Mutating a minibinder against a Clostridium monooxygenase family protein

An aspartate in a surface loop, followed directly by a glycine and flanked by helices rich in lysine, is the most distinctive residue of this site. The target is an antibiotic biosynthesis monooxygenase family protein from Clostridium, possibly one domain of it, and the binder is a helical miniprotein of 84 residues. All structures and changes in binding described here are predicted, and none is measured.

Target sequence: MFVVIVKNKVKVEGKEEYIDVSRKFASDMTKVDGCIDAKVLVSNQEEDVVLNYELWESEEVFKKYDGSVFLKYKPELREYFIGNITETFEV

Starting binder: GSPEERLERLLDRVVDSAEDDPELADKAMEEAEELVEGAEDPKEFLPVLKEYLAKLYHRGDGANEEIDRAMDRIYSLAEKIKSQ

Here is the predicted structure of the unmutated complex.
Amino acid sequence: MFVVIVKNKVKVEGKEEYIDVSRKFASDMTKVDGCIDAKVLVSNQEEDVVLNYELWESEEVFKKYDGSVFLKYKPELREYFIGNITETFEV
Amino acid sequence: GSPEERLERLLDRVVDSAEDDPELADKAMEEAEELVEGAEDPKEFLPVLKEYLAKLYHRGDGANEEIDRAMDRIYSLAEKIKSQ
């Protein structure tokens, strides 16, 4: 199995809205073929950090995904988005 | 080449030049939009658009403004076609 962690830095004044949209995004991600699970992780140590966790059947399945769920929510996410770092893991 | 192959070459140019030559990428994207929107059956291009969305999405530079714009334009074009 293959894990994708996206650590998002967000504008604190829009954090609640960002989290709300991110949870809709994660819910839709669980419907994507080959995506086993998706969650929003809210940092309790860094107030400007919201993580997206994704569990995929394999890296190959992840690489075939076209990003369409992200693109659906991107306009709403972009309002408060600052930047991110993506890390990947084998399980 | 086929219309799909022409679209692929234009979108390759978008992907390859988005960071270093945004004006070239914008012109290539405009030509791609004209090609797709002018076709008798624009939906035949959806597999190519999906392929290039995946390429841009997996590039892994979410903060790059020019890559981000390219994704938006390709996505918007695909959604416009699907709604027709």

That aspartate is the target's D66. From helix 3 of the starting binder, K50 forms a salt bridge with it and A54 rests against it. Nearby, the binder's Y57 lies across target Y65, G67 and F70, while its H58 hydrogen bonds to the backbone of target F62, K63 and Y65. From helix 4, the binder's D68 and D72 pair with target K74 and R78. The binder's L53, M71 and Y75 gather around target L71. Each mutant is built on the best design so far, the incumbent, and compared with it.

1. In the A54->M mutant, binding is predicted to be far weaker than in the incumbent. The binder's alanine sits on helix 3, directly against target D66, and with methionine there the complex has no reliable placement. The likely reason is space: a methyl group lets the helix approach the loop closely, whereas a long side chain would hold it off.

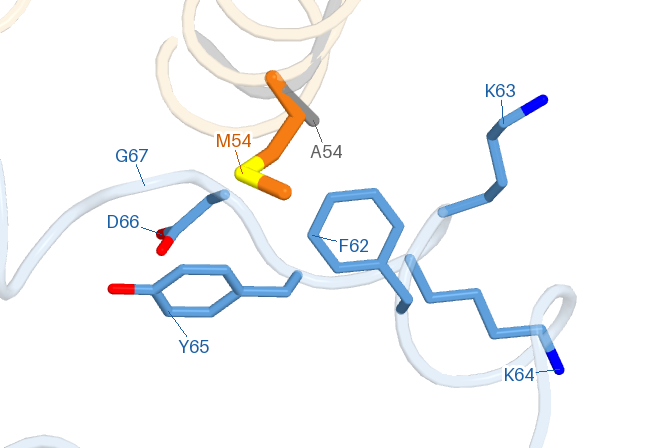
The A54->M mutant is laid onto the earlier pose beside target residues F62 to G67, with the old side chain gray, the new one orange and the target's residues blue. Here and below, any dashes link polar atoms that lie close in one sampled model; a bond that most other predictions lack is treated as absent in the text.

2. If D26->E is introduced, the predicted verdict is essentially no change. This position on binder helix 2 makes no lasting contact with the target as either acid. Elsewhere, the binder's D68 loses its close packing with target K74, at no evident cost. The incumbent stays.

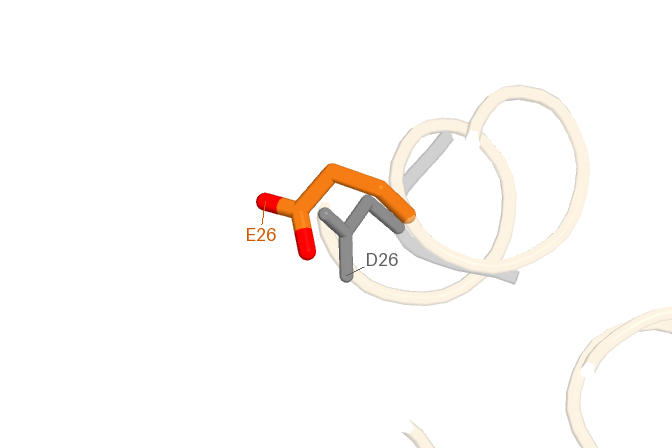
The D26->E mutation is shown, with no target residue close enough to be drawn.

3. When Y57->E is applied, the hold on the target is expected to weaken sharply. The tyrosine on binder helix 3 covers target Y65, G67 and F70, and the glutamate mutant finds no convincing way to dock. A glycine leaves the backbone exposed, making a good bed for a flat ring. Glutamate presumably cannot fill it, and would also bring a negative charge close to target D66.

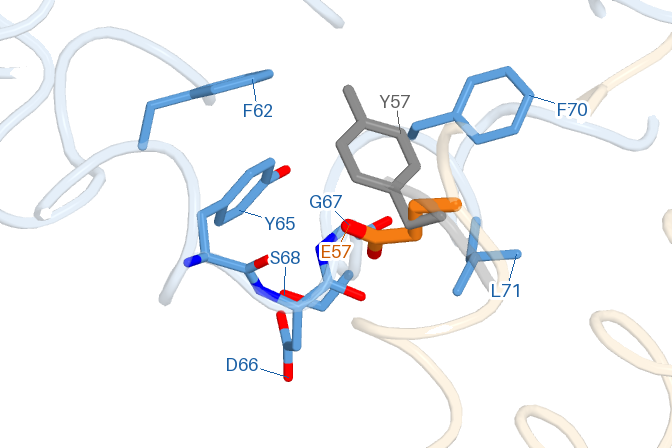
The Y57->E mutant is laid onto the earlier pose, with target residues including Y65, D66, G67 and F70.

4. The binder bearing Y75->H is predicted to stick to the target better than the incumbent. On helix 4, the tyrosine touches target L71 and K72, while histidine keeps only L71. The binder's M71 gains contact with target K74, and its D68 loses some. A smaller ring may let the helix settle more comfortably, though these contacts do not clearly explain the gain. This mutant becomes the incumbent.

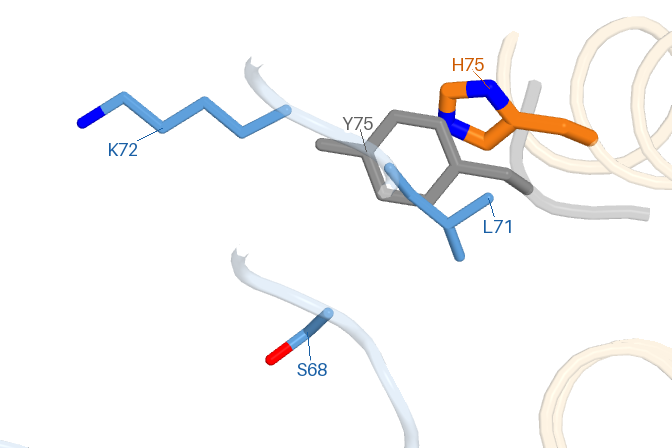
The Y75->H mutation is shown with target S68, L71 and K72.

5. With Y57->R and D61->E in place, predicted binding is far weaker than for the incumbent. The first mutation removes the ring from target Y65, G67 and F70. The second lengthens a binder loop residue that only grazes target N84. No dependable pose emerges. The two cannot be separated here, but losing the tyrosine is the natural suspect, since replacing it alone has already proved so costly.

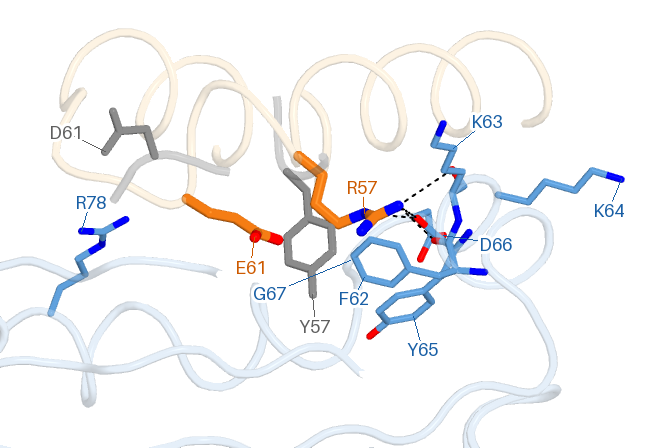
The Y57->R and D61->E mutations are shown with target residues F62 to G67 and R78.

6. According to the prediction, the M71->F mutant binds worse than the incumbent. The methionine on binder helix 4 nestles among target F70, L71 and K74, and phenylalanine meets the same residues, so the contacts alone do not account for the loss. A flexible chain may follow this uneven surface better than a rigid ring can.

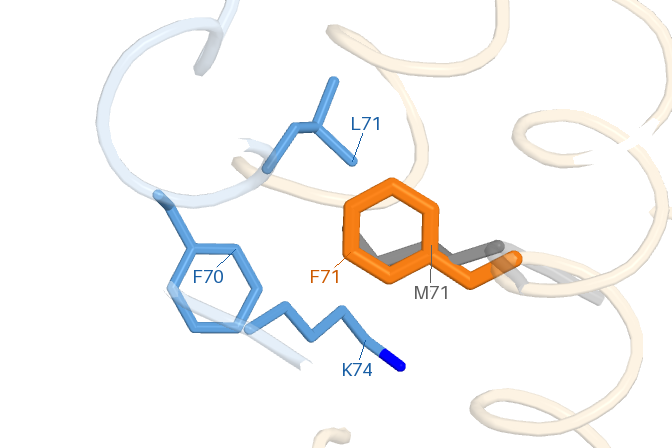
The binder's M71->F mutation is shown with target F70, L71 and K74.

7. In the L53->E mutant, the computed association is far weaker than in the incumbent. The leucine on binder helix 3 leans against target L71, and with glutamate the binder has no well-defined position on the target. The probable difficulty is a carboxylate placed beside a hydrophobic side chain, where it would shed water without finding a partner. This does not tell us whether leucine itself is needed.

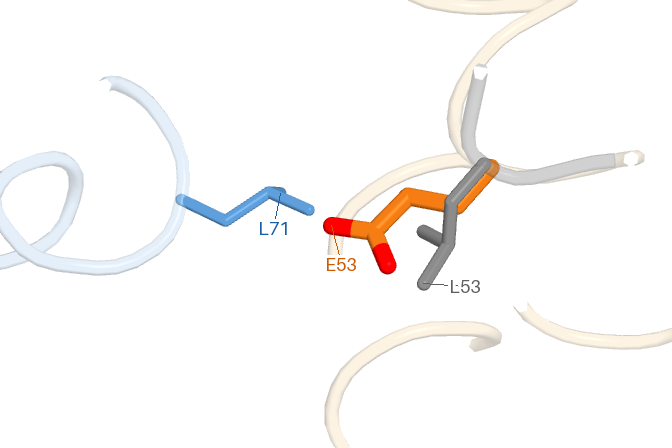
The L53->E mutant is laid onto the earlier pose beside target L71.

8. If L53->A and D61->N are introduced together, the predicted verdict is a large improvement. The pose shifts. On binder helix 3, A53 gives up the leucine's contact with target L71 and just brushes D66. In the binder loop, N61 makes a hydrogen bond through its backbone to target N84, which the aspartate hardly reached. The binder's A54 moves from target D66 to K64, and its A63 meets target F81. Its D68 gains target F70 while losing the salt bridge and backbone hydrogen bond to K74. Less bulk and less negative charge may together allow a better seating, but this mutant cannot apportion the credit. Both mutations are carried forward in the new incumbent.

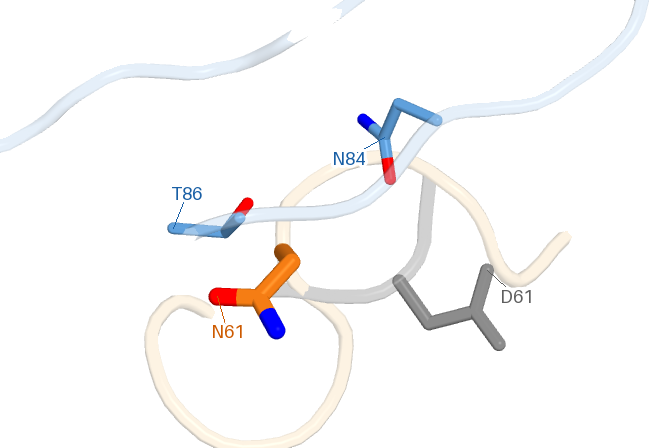
The D61->N mutation is shown with target N84 and T86, the old binder laid onto the new pose.

9. When G62->M is applied, binding is expected to weaken. The glycine in the binder loop hydrogen bonds through its backbone to target R78. Methionine instead reaches target F70, K74, L77, R78 and F81, and the binder's D68 and D72 regain salt bridges to K74. However, the glycine's hydrogen bond disappears, along with the one from binder N61 to target N84 and the contact of binder D68 with target F70. I infer that the loop's backbone geometry is worth more than the added hydrophobic surface.

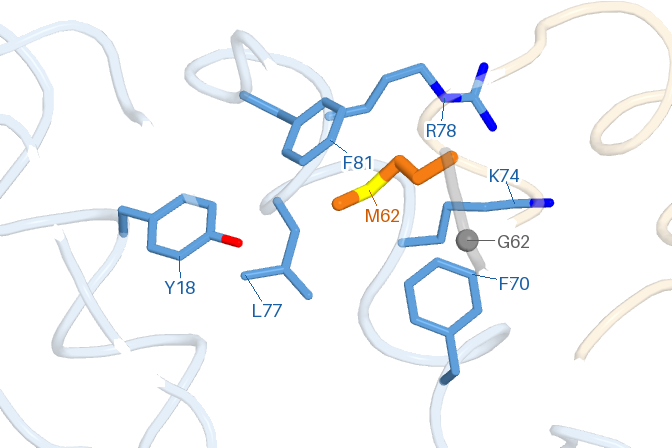
The G62->M mutation is shown with target Y18, F70, K74, L77, R78 and F81.

10. The binder bearing D72->Y is predicted to hold the target about as well as the incumbent. In the current pose, this aspartate on helix 4 lies against target L71, which the tyrosine only skims. The binder's D68 recovers a salt bridge with target K74, and its M71 exchanges target F70 for G67. These changes seem to balance, and the aspartate is retained.

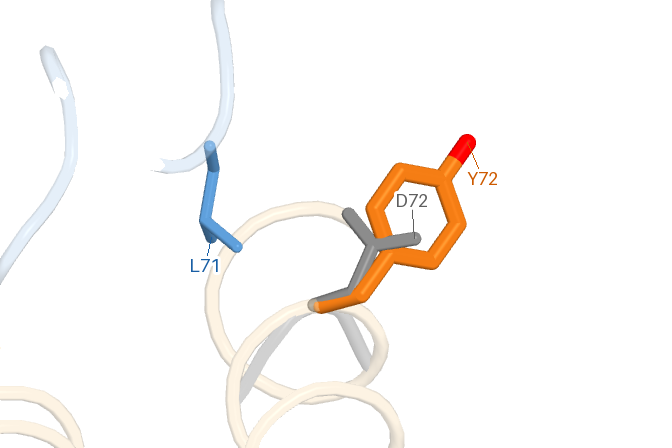
The D72->Y mutation is shown with target L71.

11. With K50->Y in place, modelled binding is far weaker than for the incumbent. The lysine on binder helix 3 lies along target D66 and pairs with its charge, whereas tyrosine makes only glancing contact. The binder's A54 slips from target K64 back to D66. Its H75, which in the incumbent touches D66 and hydrogen bonds to that residue's backbone, loses both interactions. The salt bridge therefore appears to hold neighbouring contacts in register as well as contributing its own attraction.

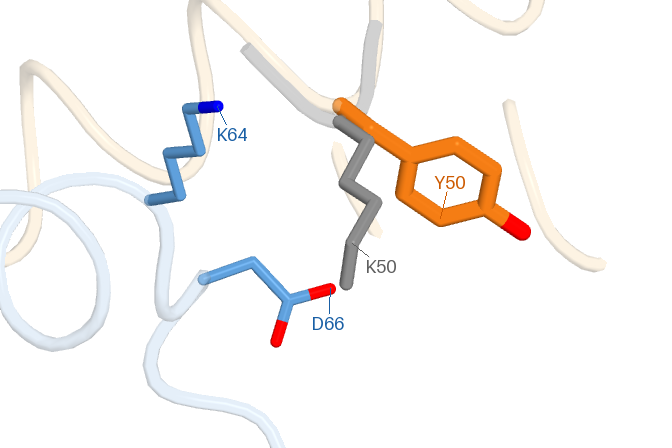
The K50->Y mutation is shown with target K64 and D66.

12. According to the prediction, the Y57->S mutant binds far worse than the incumbent. Serine keeps a hydroxyl on binder helix 3 but removes the ring over target Y65, G67 and F70, and the docking becomes uncertain. Because serine is small and neutral, unwelcome charge cannot be the whole explanation for the glutamate and arginine results. What all these replacements lack is a broad aromatic face.

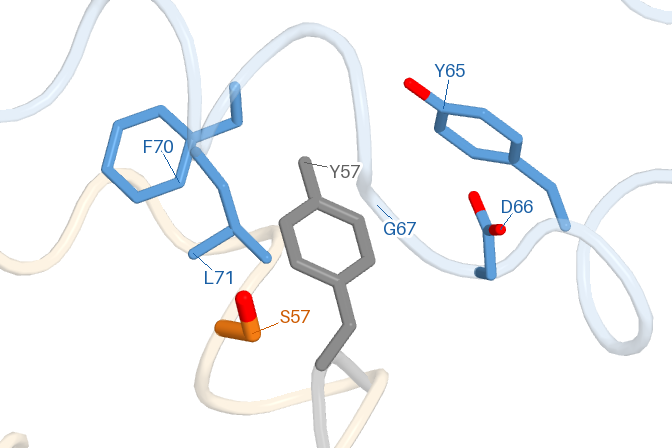
The Y57->S mutation is shown with target Y65, D66, G67, F70 and L71.

13. In the D72->E mutant, binding is predicted to be stronger than in the incumbent. Glutamate on binder helix 4 keeps the aspartate's contact with target L71 and adds a salt bridge to K74. The extra methylene plausibly supplies the reach needed in the shifted pose. This fits the neutral result with tyrosine, which offers length without charge. The mutant becomes the incumbent.

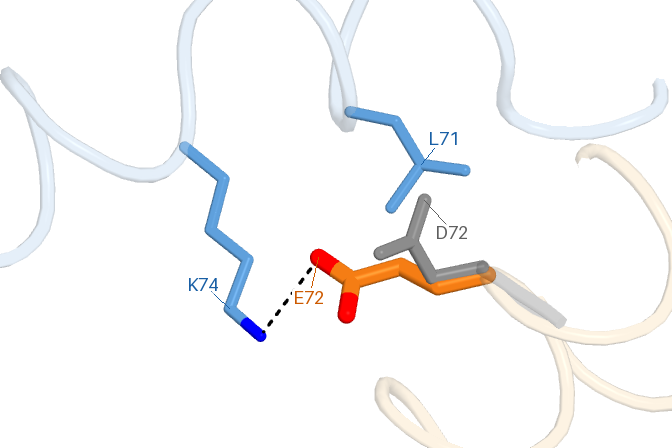
The D72->E mutation is shown with target L71 and K74.

14. If R59->L is introduced, no real change in binding is expected. Although it directly follows H58 on binder helix 3, neither arginine nor leucine engages the target consistently. Even removing a charge seems to matter little here, and the arginine stays.

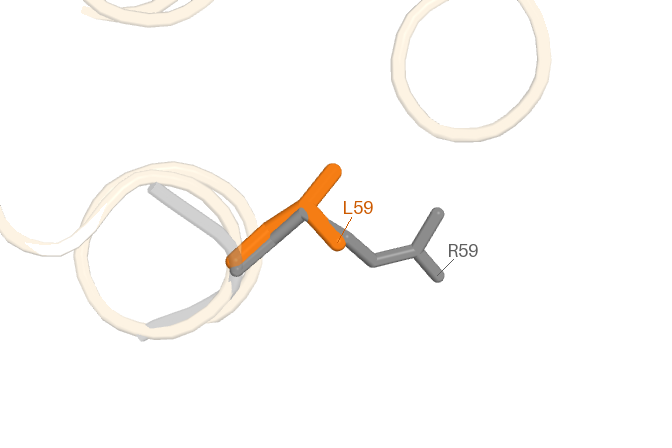
The R59->L mutation is shown, with no target residue near enough to appear.

15. When A53->L is applied, the computed grip on the target weakens. This restores the original leucine on binder helix 3 while keeping N61. Where alanine scarcely meets target D66, leucine presses against it. Along binder helix 4, M71 loses target F70, E72 loses target L71, and H75 loses its hydrogen bond to the D66 backbone. The larger side chain probably acts as a wedge. Alanine thus has a benefit of its own in this background, while the contribution of N61 remains unresolved.

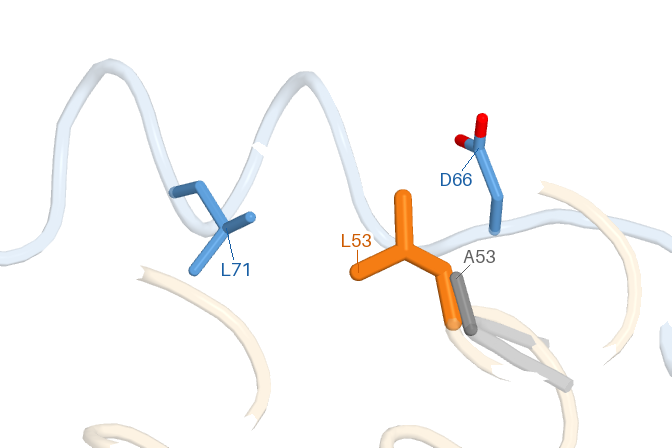
The A53->L mutation is shown with target D66 and L71.

16. The binder bearing D68->N and M71->Y is predicted to stick far worse than the incumbent. Both positions are on helix 4. Asparagine still touches target K74, but loses the aspartate's salt bridge to R78 and its contact with F70. Tyrosine keeps target L71 but leaves F70 for D66 and G67, hydrogen bonding to their backbone. The binder's A54 and Y57 also pick up D66. These additions apparently fail to repay the lost charge pair and F70 packing. Neither mutation can be blamed alone, although phenylalanine at binder position 71 also fared poorly.

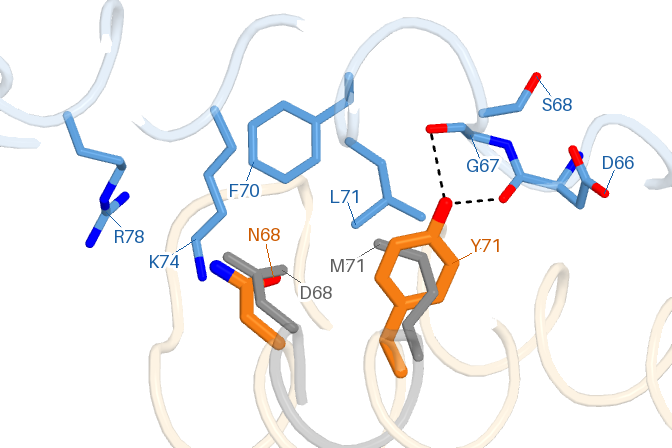
The D68->N and M71->Y mutations are shown with target residues including D66, G67, F70, L71, K74 and R78.

17. With R69->K in place, predicted binding is about the same as for the incumbent. The exchange keeps a positive charge on binder helix 4, and neither side chain has a persistent partner on the target. The incumbent is unchanged.

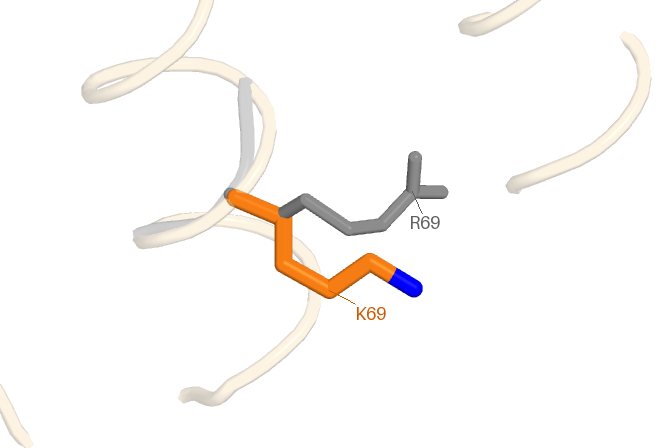
The R69->K mutation is shown, with no target residue within drawing distance.

The best design overall is mutant 13, which carries L53->A, D61->N, D72->E and Y75->H. It is predicted to bind far better than the starting binder, and its interface is modelled with confidence.

Final binder: GSPEERLERLLDRVVDSAEDDPELADKAMEEAEELVEGAEDPKEFLPVLKEYAAKLYHRGNGANEEIDRAMERIHSLAEKIKSQ

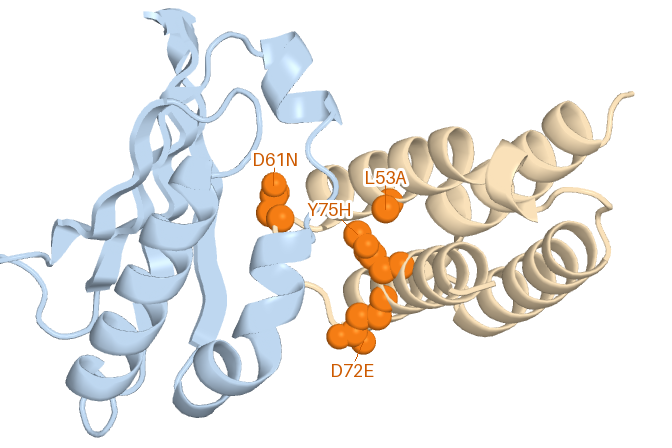
The whole final complex is shown with the target pale blue, the binder pale orange and the side chains that differ from the start as orange spheres.

Around the target's D66 loop, the predictions favor a close approach by binder helix 3. That means a lysine at position 50 to pair with D66, small side chains at 53 and 54, and a tyrosine at 57 over target Y65, G67 and F70. The binder's H58 hydrogen bonds to the neighbouring target backbone in both the starting and final designs, but its importance is untested. In the binder loop, the favored arrangement has N61 and G62 bonding through their backbones to target N84 and R78, with A63 against target F81.

On binder helix 4, the predictions favor a flexible methionine at 71 against target F70 and L71, and a histidine at 75 beside target D66, S68 and L71. Acids face the basic patch: binder D68 pairs with target R78, E72 with K74, and the untested E65 with both. The changes they disfavor are added bulk at binder positions 53, 54 and 62, an acid at 53, rings at 50 and 71, and loss of the ring at 57. The substitutions tried at 26, 59 and 69, which have no steady partners on the target, make little predicted difference.